How does a small helical protein get a grip on a surface that is mostly charge? The site on this putative acetyltransferase from Bacillaceae spanned a helix and nearby loops and strands, with lysines, arginines and acidic side chains scattered around a few greasy ones. A binder had to cover the nonpolar parts without stranding the polar groups between them.

The target sequence was: MAKLQLITPNVAYEQDYKAFYQDWQDSGRAIIPSVAKDLPADFAGYVQRLNDNAQGIGLEEGIVPNSTFWLVNEENNEVLGAVNIRHQLTPYLERVGGHIGFGLRPTARGKGYAKTMLALSLKEAKSLELEKVLITCDVDNVTSEKTILKNGGRRSTDEQTEEGIIVHRFWIDL

The starting 71-residue minibinder was: MRRRRRRRLEFFKNEEEADRAEEQFPSAMNALLELIQAAGNPATDERLEAIWDEMVDLYVEIFYGDDDDVD

Modelled complex:
Amino acid sequence: MAKLQLITPNVAYEQDYKAFYQDWQDSGRAIIPSVAKDLPADFAGYVQRLNDNAQGIGLEEGIVPNSTFWLVNEENNEVLGAVNIRHQLTPYLERVGGHIGFGLRPTARGKGYAKTMLALSLKEAKSLELEKVLITCDVDNVTSEKTILKNGGRRSTDEQTEEGIIVHRFWIDL
Amino acid sequence: MRRRRRRRLEFFKNEEEADRAEEQFPSAMNALLELIQAAGNPATDERLEAIWDEMVDLYVEIFYGDDDDVD
């Protein structure tokens, strides 16, 4: 079995991260979590910004402190996925965004890695002193819903985005 | 209109029963999860975890169809 861990963003992983980004680009799907959706030319600046945001530094208006992690295979440093954990909820996050966004590169799916990635993310959330986390998925995202349920998600009330997309919402006690 | 998961009538007598089950299943799963999380015995926890994994797989299969690429 692959030995997986979450790391904080690190410039030493630049080439591995670019391969992760390209995998998503090749699929034609937008990267999840959204903090990863655009890869700036200045990789070191990108890494610094992600790590600053975890310290509450450099936040845009309305953005709460948030921690980004990369799921890596310890044996070969391959970047398999990314996680973003918001340290608190805004009204928007409480309705539809949740605490945790997570995604695997398309070619790493179907191997049980999503369940492991979310489990590791819950440990990081506990270290951030969260007592419970809200995690959401769009109604048609069966893959994410299964992952959340397998990690002990308790189904809560549905909400809708402003575009009318139904969002399933789950709580997990830490 | 999306077909009501092509497998749901495989599991239920009719559309009315399938609709009722779809509405009630999340609450039933929450109740089961609460009981599982109340357990404190390692051996019982492992067995309950396996039951929970099976329940999640069954729920997805019944209401969303097969998904062998998720896990």

Every structure here was modeled, so read each effect on binding as a prediction, with no measurement behind it. Residues numbered above 100 belong to the target, and the rest to the binder unless noted.

At the start, the binder's second helix lay against Leu149, Arg154 and Arg155. Its third helix ran along the target helix from Val142 to Lys150.

The first mutant, R3K/P42G/Y59K, was predicted to bind far worse than the starting design. Tyr59 had packed against Leu149, while Arg3 and Pro42 had no steady contacts. The mutant had no reliable docked arrangement, so the loss could not be traced to any one substitution.

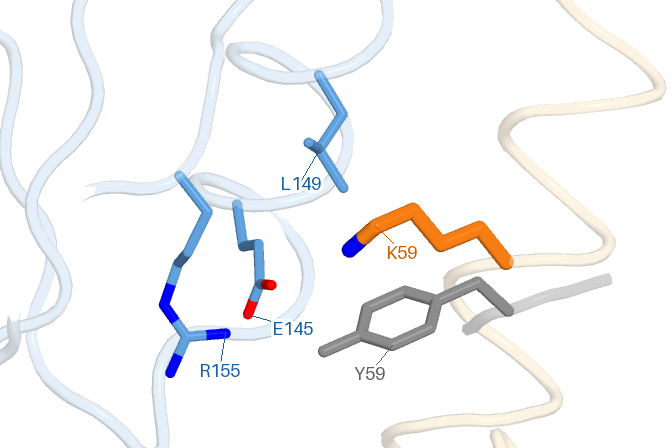
Y59K near Glu145, Leu149 and Arg155, with the old side chain in gray, the new one in orange and the target in blue. Each close-up shows one of several predicted models, with close polar atoms joined by dashes; the description keeps to bonds found in a majority of the models.

With L33A/D57L/V70I, computed binding went down sharply, and again the binder's position was uncertain. Leu33 had rested on Gly152 and Arg154, Asp57 had formed salt bridges with Lys146 and Lys150, and Val70 had touched Thr143. Shrinking the leucine and removing the acid were both plausible costs.

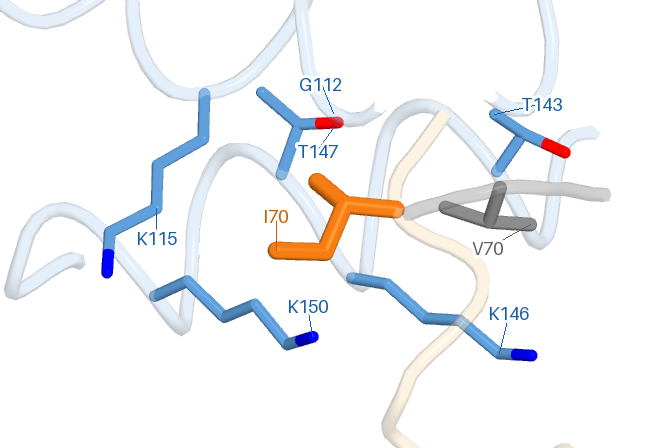
V70I with Thr143, Lys146, Thr147 and neighboring target residues.

G40K/E61A/D71E left predicted affinity about the same. None of these positions held a steady contact before or after. The binder shifted, pairing Glu49 with Lys115 while Leu33 left Arg154, and the starting design remained the best design so far.

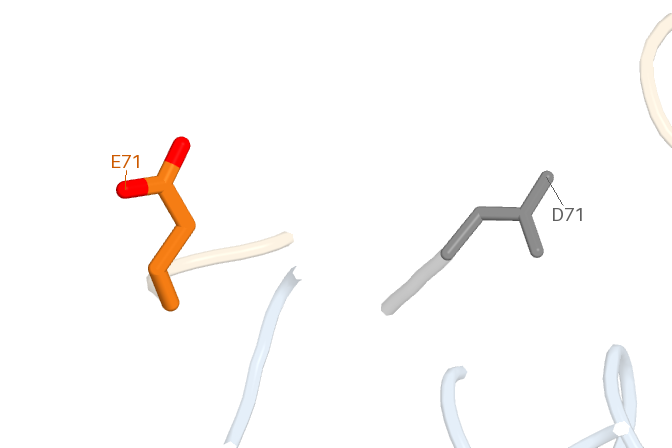
D71E, with the old binder laid onto the new pose and no target residue close enough to draw.

E34D/V60I/Y64F brought a predicted gain. Asp34 formed a salt bridge with Arg154, which the longer glutamate had not steadily engaged. In the third helix, Ile60 kept valine's contact with Lys146 and also reached Val142, while Phe64 stayed on Val142 but let go of Glu145. More hydrocarbon around the target's valine made chemical sense, though the new charge pair could equally have mattered. All three substitutions were carried forward.

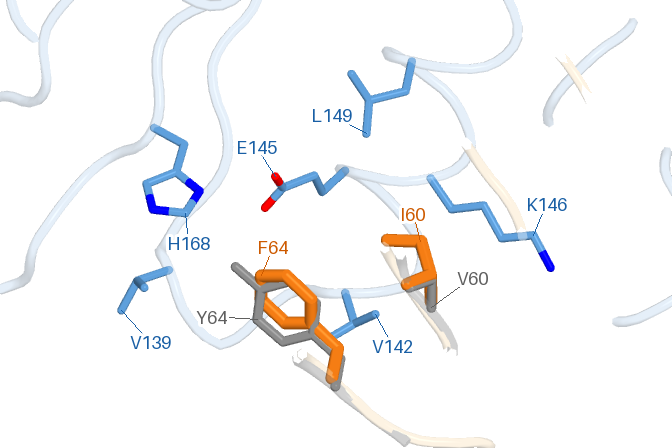
Y64F and V60I beside Val142, Glu145 and Lys146.

Predicted affinity decreased with P26M/M29F/L33M. Met26 added Leu149 to proline's contact with Arg155, and Met33 kept leucine's partners. Phe29, however, lost the packing that methionine had made on Leu149, perhaps because a rigid ring fitted that spot poorly. Backbone hydrogen bonds from Asn30 to Arg154 and from Asp53 to Lys150 also disappeared.

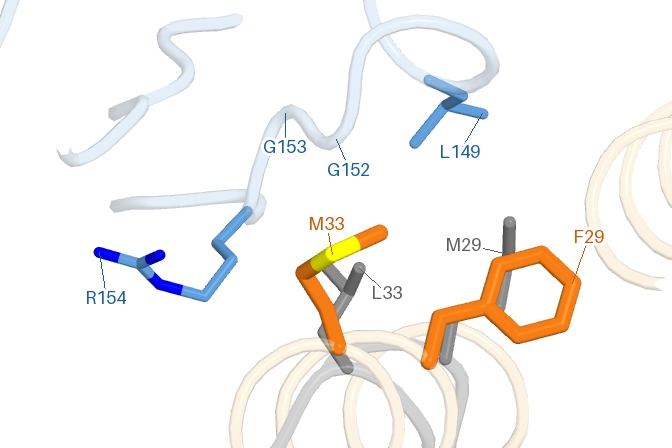
L33M and M29F near Leu149, Gly152 and Arg154.

R4H/N30D/D53I produced a large predicted loss. Arg4 had been free of steady contacts, but Asn30 had hydrogen-bonded to Arg154 and the backbone of Arg155, and Asp53 to Lys150. Disturbing polar anchors on both helices may have been too much, although the model could not place this mutant well enough to tell.

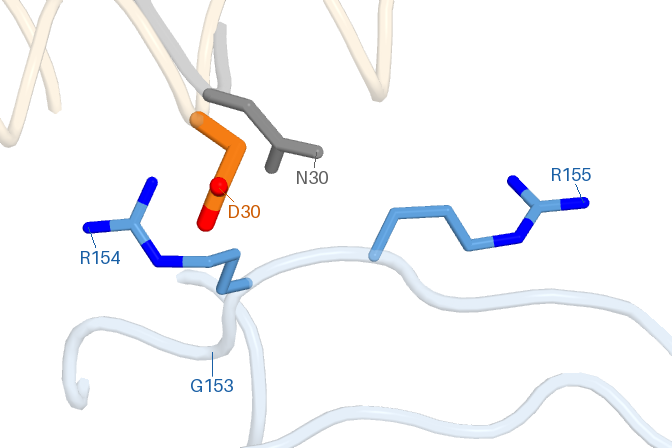
N30D near Gly153, Arg154 and Arg155, with the mutant laid onto the earlier design's pose.

K13G/P26F/Y59K was predicted to bind better and became the best design so far. Where proline had touched only Arg155, Phe26 spread across Leu149, Arg155, His168 and Phe170, a patch well suited to an aromatic ring. Lys59 traded tyrosine's packing on Leu149 for a salt bridge with Glu145. Gly13, like the lysine before it, made no steady contact. Elsewhere, Arg4 settled on Val139 and Asp140, and Glu22 came close to the like-charged Glu145.

Y59K had also been in the first mutant, so its effect could not be read apart from its companions. Here, Phe26 may have made up for the tyrosine's departure from Leu149.

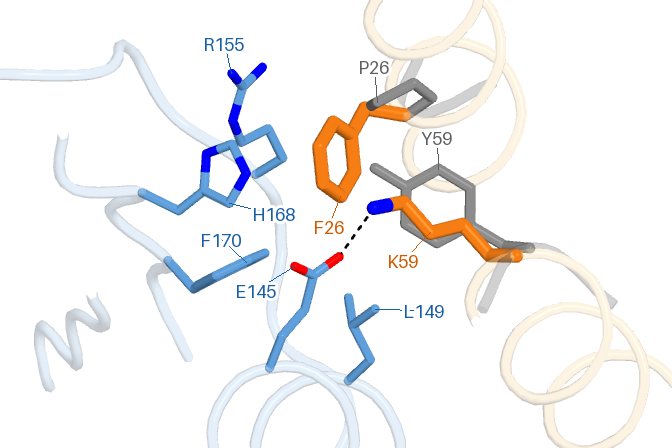
P26F and Y59K with Glu145, Leu149, Arg155, His168 and Phe170.

Computed binding held roughly steady with M29L/W52Y/D67E, which was not kept. Leu29 packed on Leu149 as methionine had. Tyr52 lost tryptophan's contact with Gly152 but preserved both the packing on Leu149 and the hydrogen bond to its backbone, as either ring carries a donor. Position 67 stayed out of the interface.

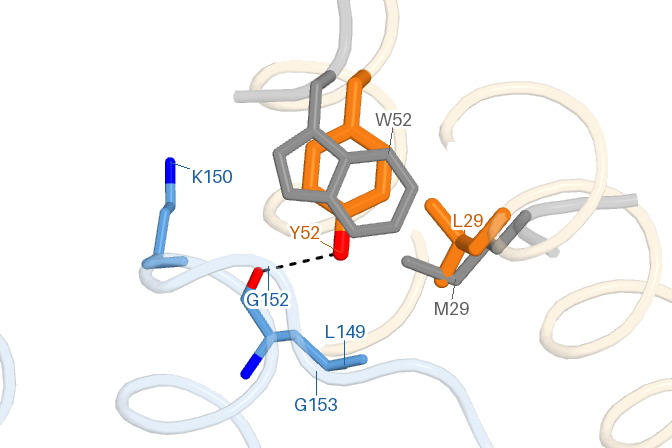
W52Y and M29L around Leu149, Lys150 and Gly152.

W52Y/E54R/D71Q likewise made little predicted difference and was set aside. Tyr52 behaved as before, and position 54 had no steady partner with either charge. Gln71 only grazed Gly110, where aspartate had packed and made a backbone hydrogen bond, suggesting that this tail contact counted for little.

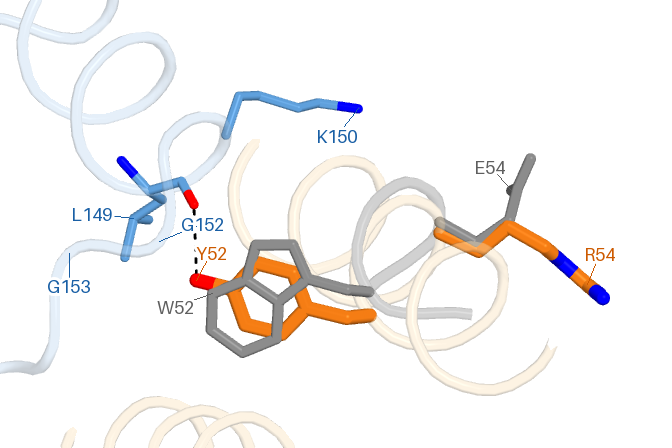
W52Y and E54R, shown with Leu149, Lys150 and Gly152.

For M1Q/E23Q/I60Y, predicted affinity fell steeply. Gln1 lost methionine's contact with Asp140, and Gln23 gave up the salt bridge to Arg155, along with an unfavorable approach to Asp158. Tyr60 actually reached further than isoleucine, adding Leu149 and a hydrogen bond to Glu145. Yet Arg4 left Val139 and Asp140, and Phe26 left His168, so the bulky ring may have been accommodated at the expense of other contacts.

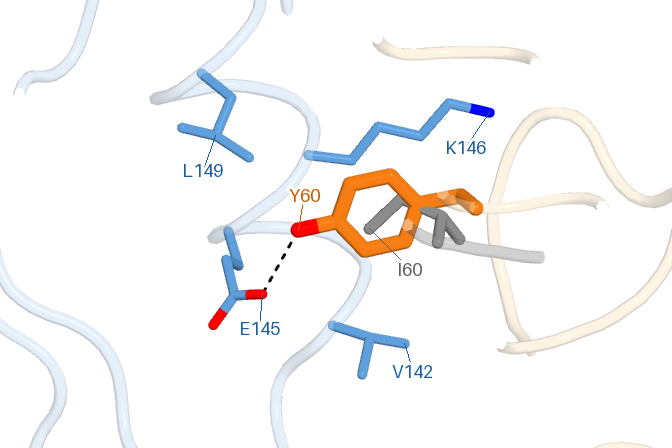
I60Y among Val142, Glu145, Lys146 and Leu149.

E22D/N30S/F64Y was predicted to bind much worse. Asp22 moved away from Glu145 and paired with Arg155, but Glu23 lost its own bridge to that arginine. The shorter Ser30 hydrogen-bonded to Arg154 while giving up asparagine's hold on Arg155. Tyr64 retained only Val142, whereas phenylalanine had by then also been touching Asp140 and Glu145.

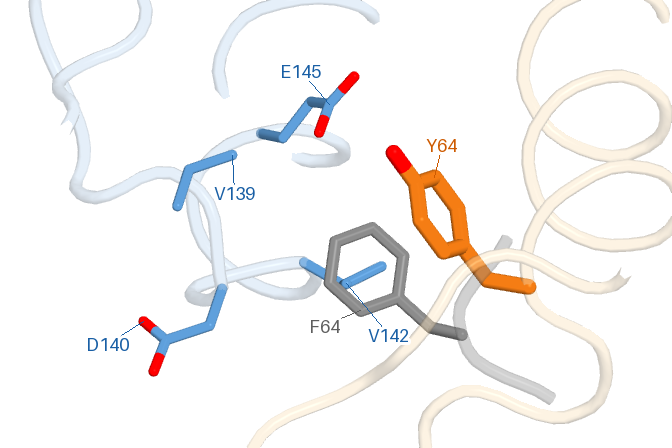
F64Y near Val139, Asp140, Val142 and Glu145.

Computed binding also dropped far with R4M/D53Y/F64M, and the binder moved to a different position. Met4 lost arginine's contacts with Val139 and Asp140. Tyr53, unable to form aspartate's salt bridge with Lys150, lay by Lys123, Lys126 and Ser127. Met64 left the Val142 patch for Lys115, Ala119 and Lys150. The new contacts apparently did not replace the old ones.

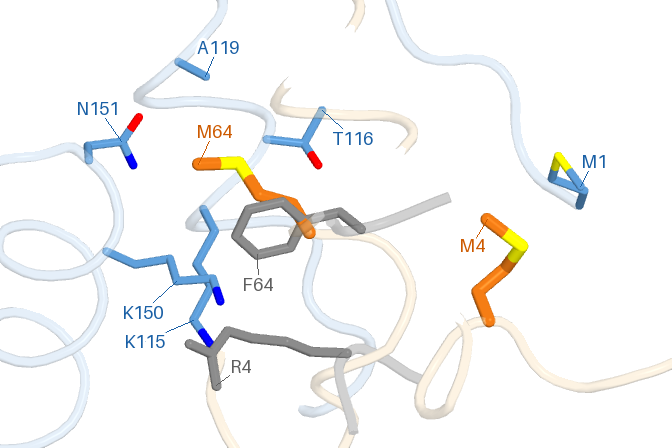
F64M and R4M, with the old binder laid onto the new pose and target residues including Lys115, Ala119 and Lys150.

R2T/F25M/W52Y increased predicted affinity and took over as the best design so far. Thr2 packed on Asp140, where arginine had made no steady contact. Position 25 remained off the target, and Tyr52 again held Leu149 while releasing Gly152. Since W52Y had appeared in two mutants with no clear effect, the gain may have come from Thr2 or indirectly from Met25, but neither was tested alone.

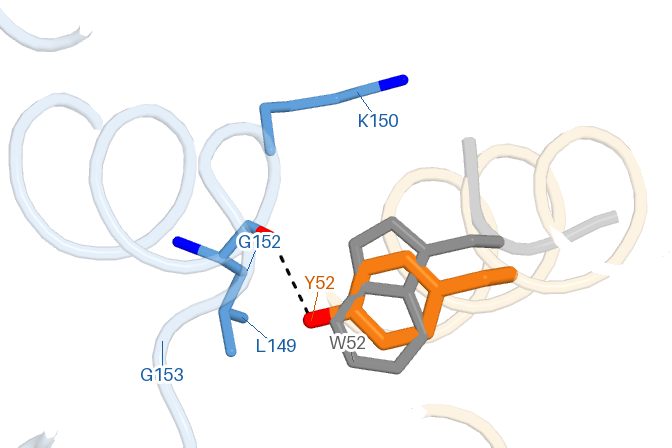
W52Y beside Leu149, Lys150 and Gly152.

R3Q/R4K/E23Q gave a predicted loss. Gln3 dropped a marginal contact with Val142. Lys4 hydrogen-bonded to the backbone of Val139 but lacked arginine's packing there and on Asp140, and Thr2 also came off Asp140. Gln23 replaced the salt bridge to Arg155 with a hydrogen bond. Both mutants that neutralized Glu23 thus lost ground, hinting that its attraction to Arg155 outweighed repulsion from Asp158.

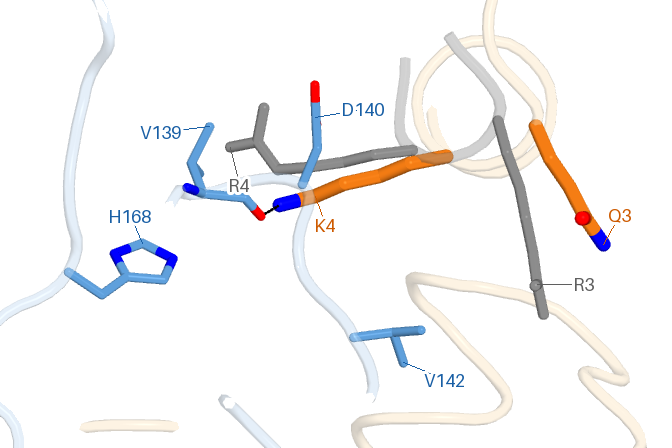
R4K and R3Q near Val139, Asp140 and Val142.

With N30D/V56I/F64Y, computed binding went down a long way. Asp30 stayed on Arg154 but lost the hydrogen bond to the backbone of Arg155, possibly because a carboxylate cannot donate as an amide does. Ile56 added Lys146 to valine's contacts with Leu149 and Lys150. Tyr64 gained hydrogen bonds to Glu145 and the Val139 backbone but left Asp140, as did Arg4, and Phe26 slipped off His168. Both returns to Tyr64 had come with a change at Asn30, so their effects could not be separated.

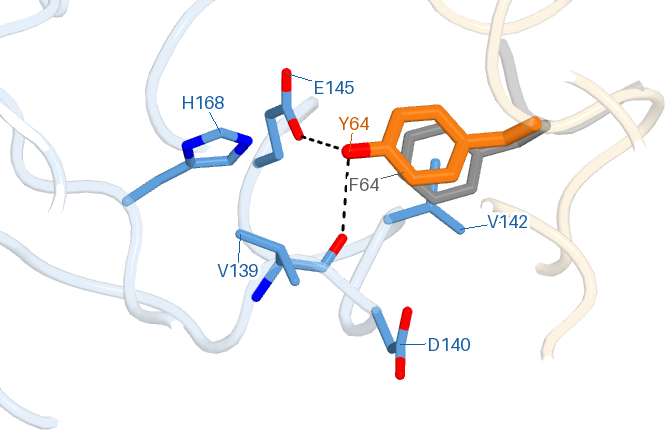
F64Y with Val139, Asp140, Val142, Glu145 and His168.

The best design overall was the one that came from R2T/F25M/W52Y. It had a confidently modeled interface and was predicted to bind far better than the start, carrying R2T/K13G/F25M/P26F/E34D/W52Y/Y59K/V60I/Y64F.

Its sequence was: MTRRRRRRLEFFGNEEEADRAEEQMFSAMNALLDLIQAAGNPATDERLEAIYDEMVDLKIEIFFGDDDDVD

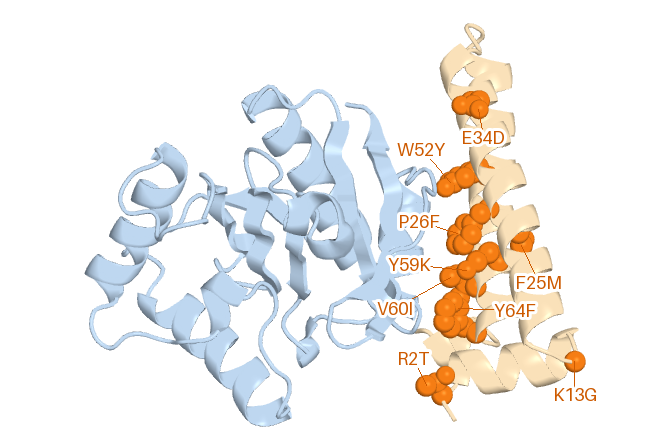
The final complex, with the target in pale blue, the binder in pale orange and side chains that differ from the start as orange spheres.

For this target, the predictions favored nonpolar packing around Leu149 and Val142, edged with matched charges. On the binder, that meant phenylalanine at 26 reaching His168 and Phe170, methionine or leucine at 29, leucine at 33, and tyrosine or tryptophan at 52 donating to the Leu149 backbone. Val56 covered Leu149 and Lys150, while Ile60 and Phe64 covered Val142.

Among polar groups, they favored an amide at 30 for the Arg155 backbone, and acids at 23 for Arg155, at 34 for Arg154, and at 53 and 57 for Lys150. Lysine at 59 met Glu145, and Thr2 and Arg4 lay against Asp140.

Because substitutions always came in groups, the warnings were tentative. The predictions argued against replacing Arg4, Asn30 or Asp53, neutralizing Glu23, putting a ring at 29 or 60, or swapping Phe64 for tyrosine or methionine. They favored keeping those anchors over adding contacts that came at their expense.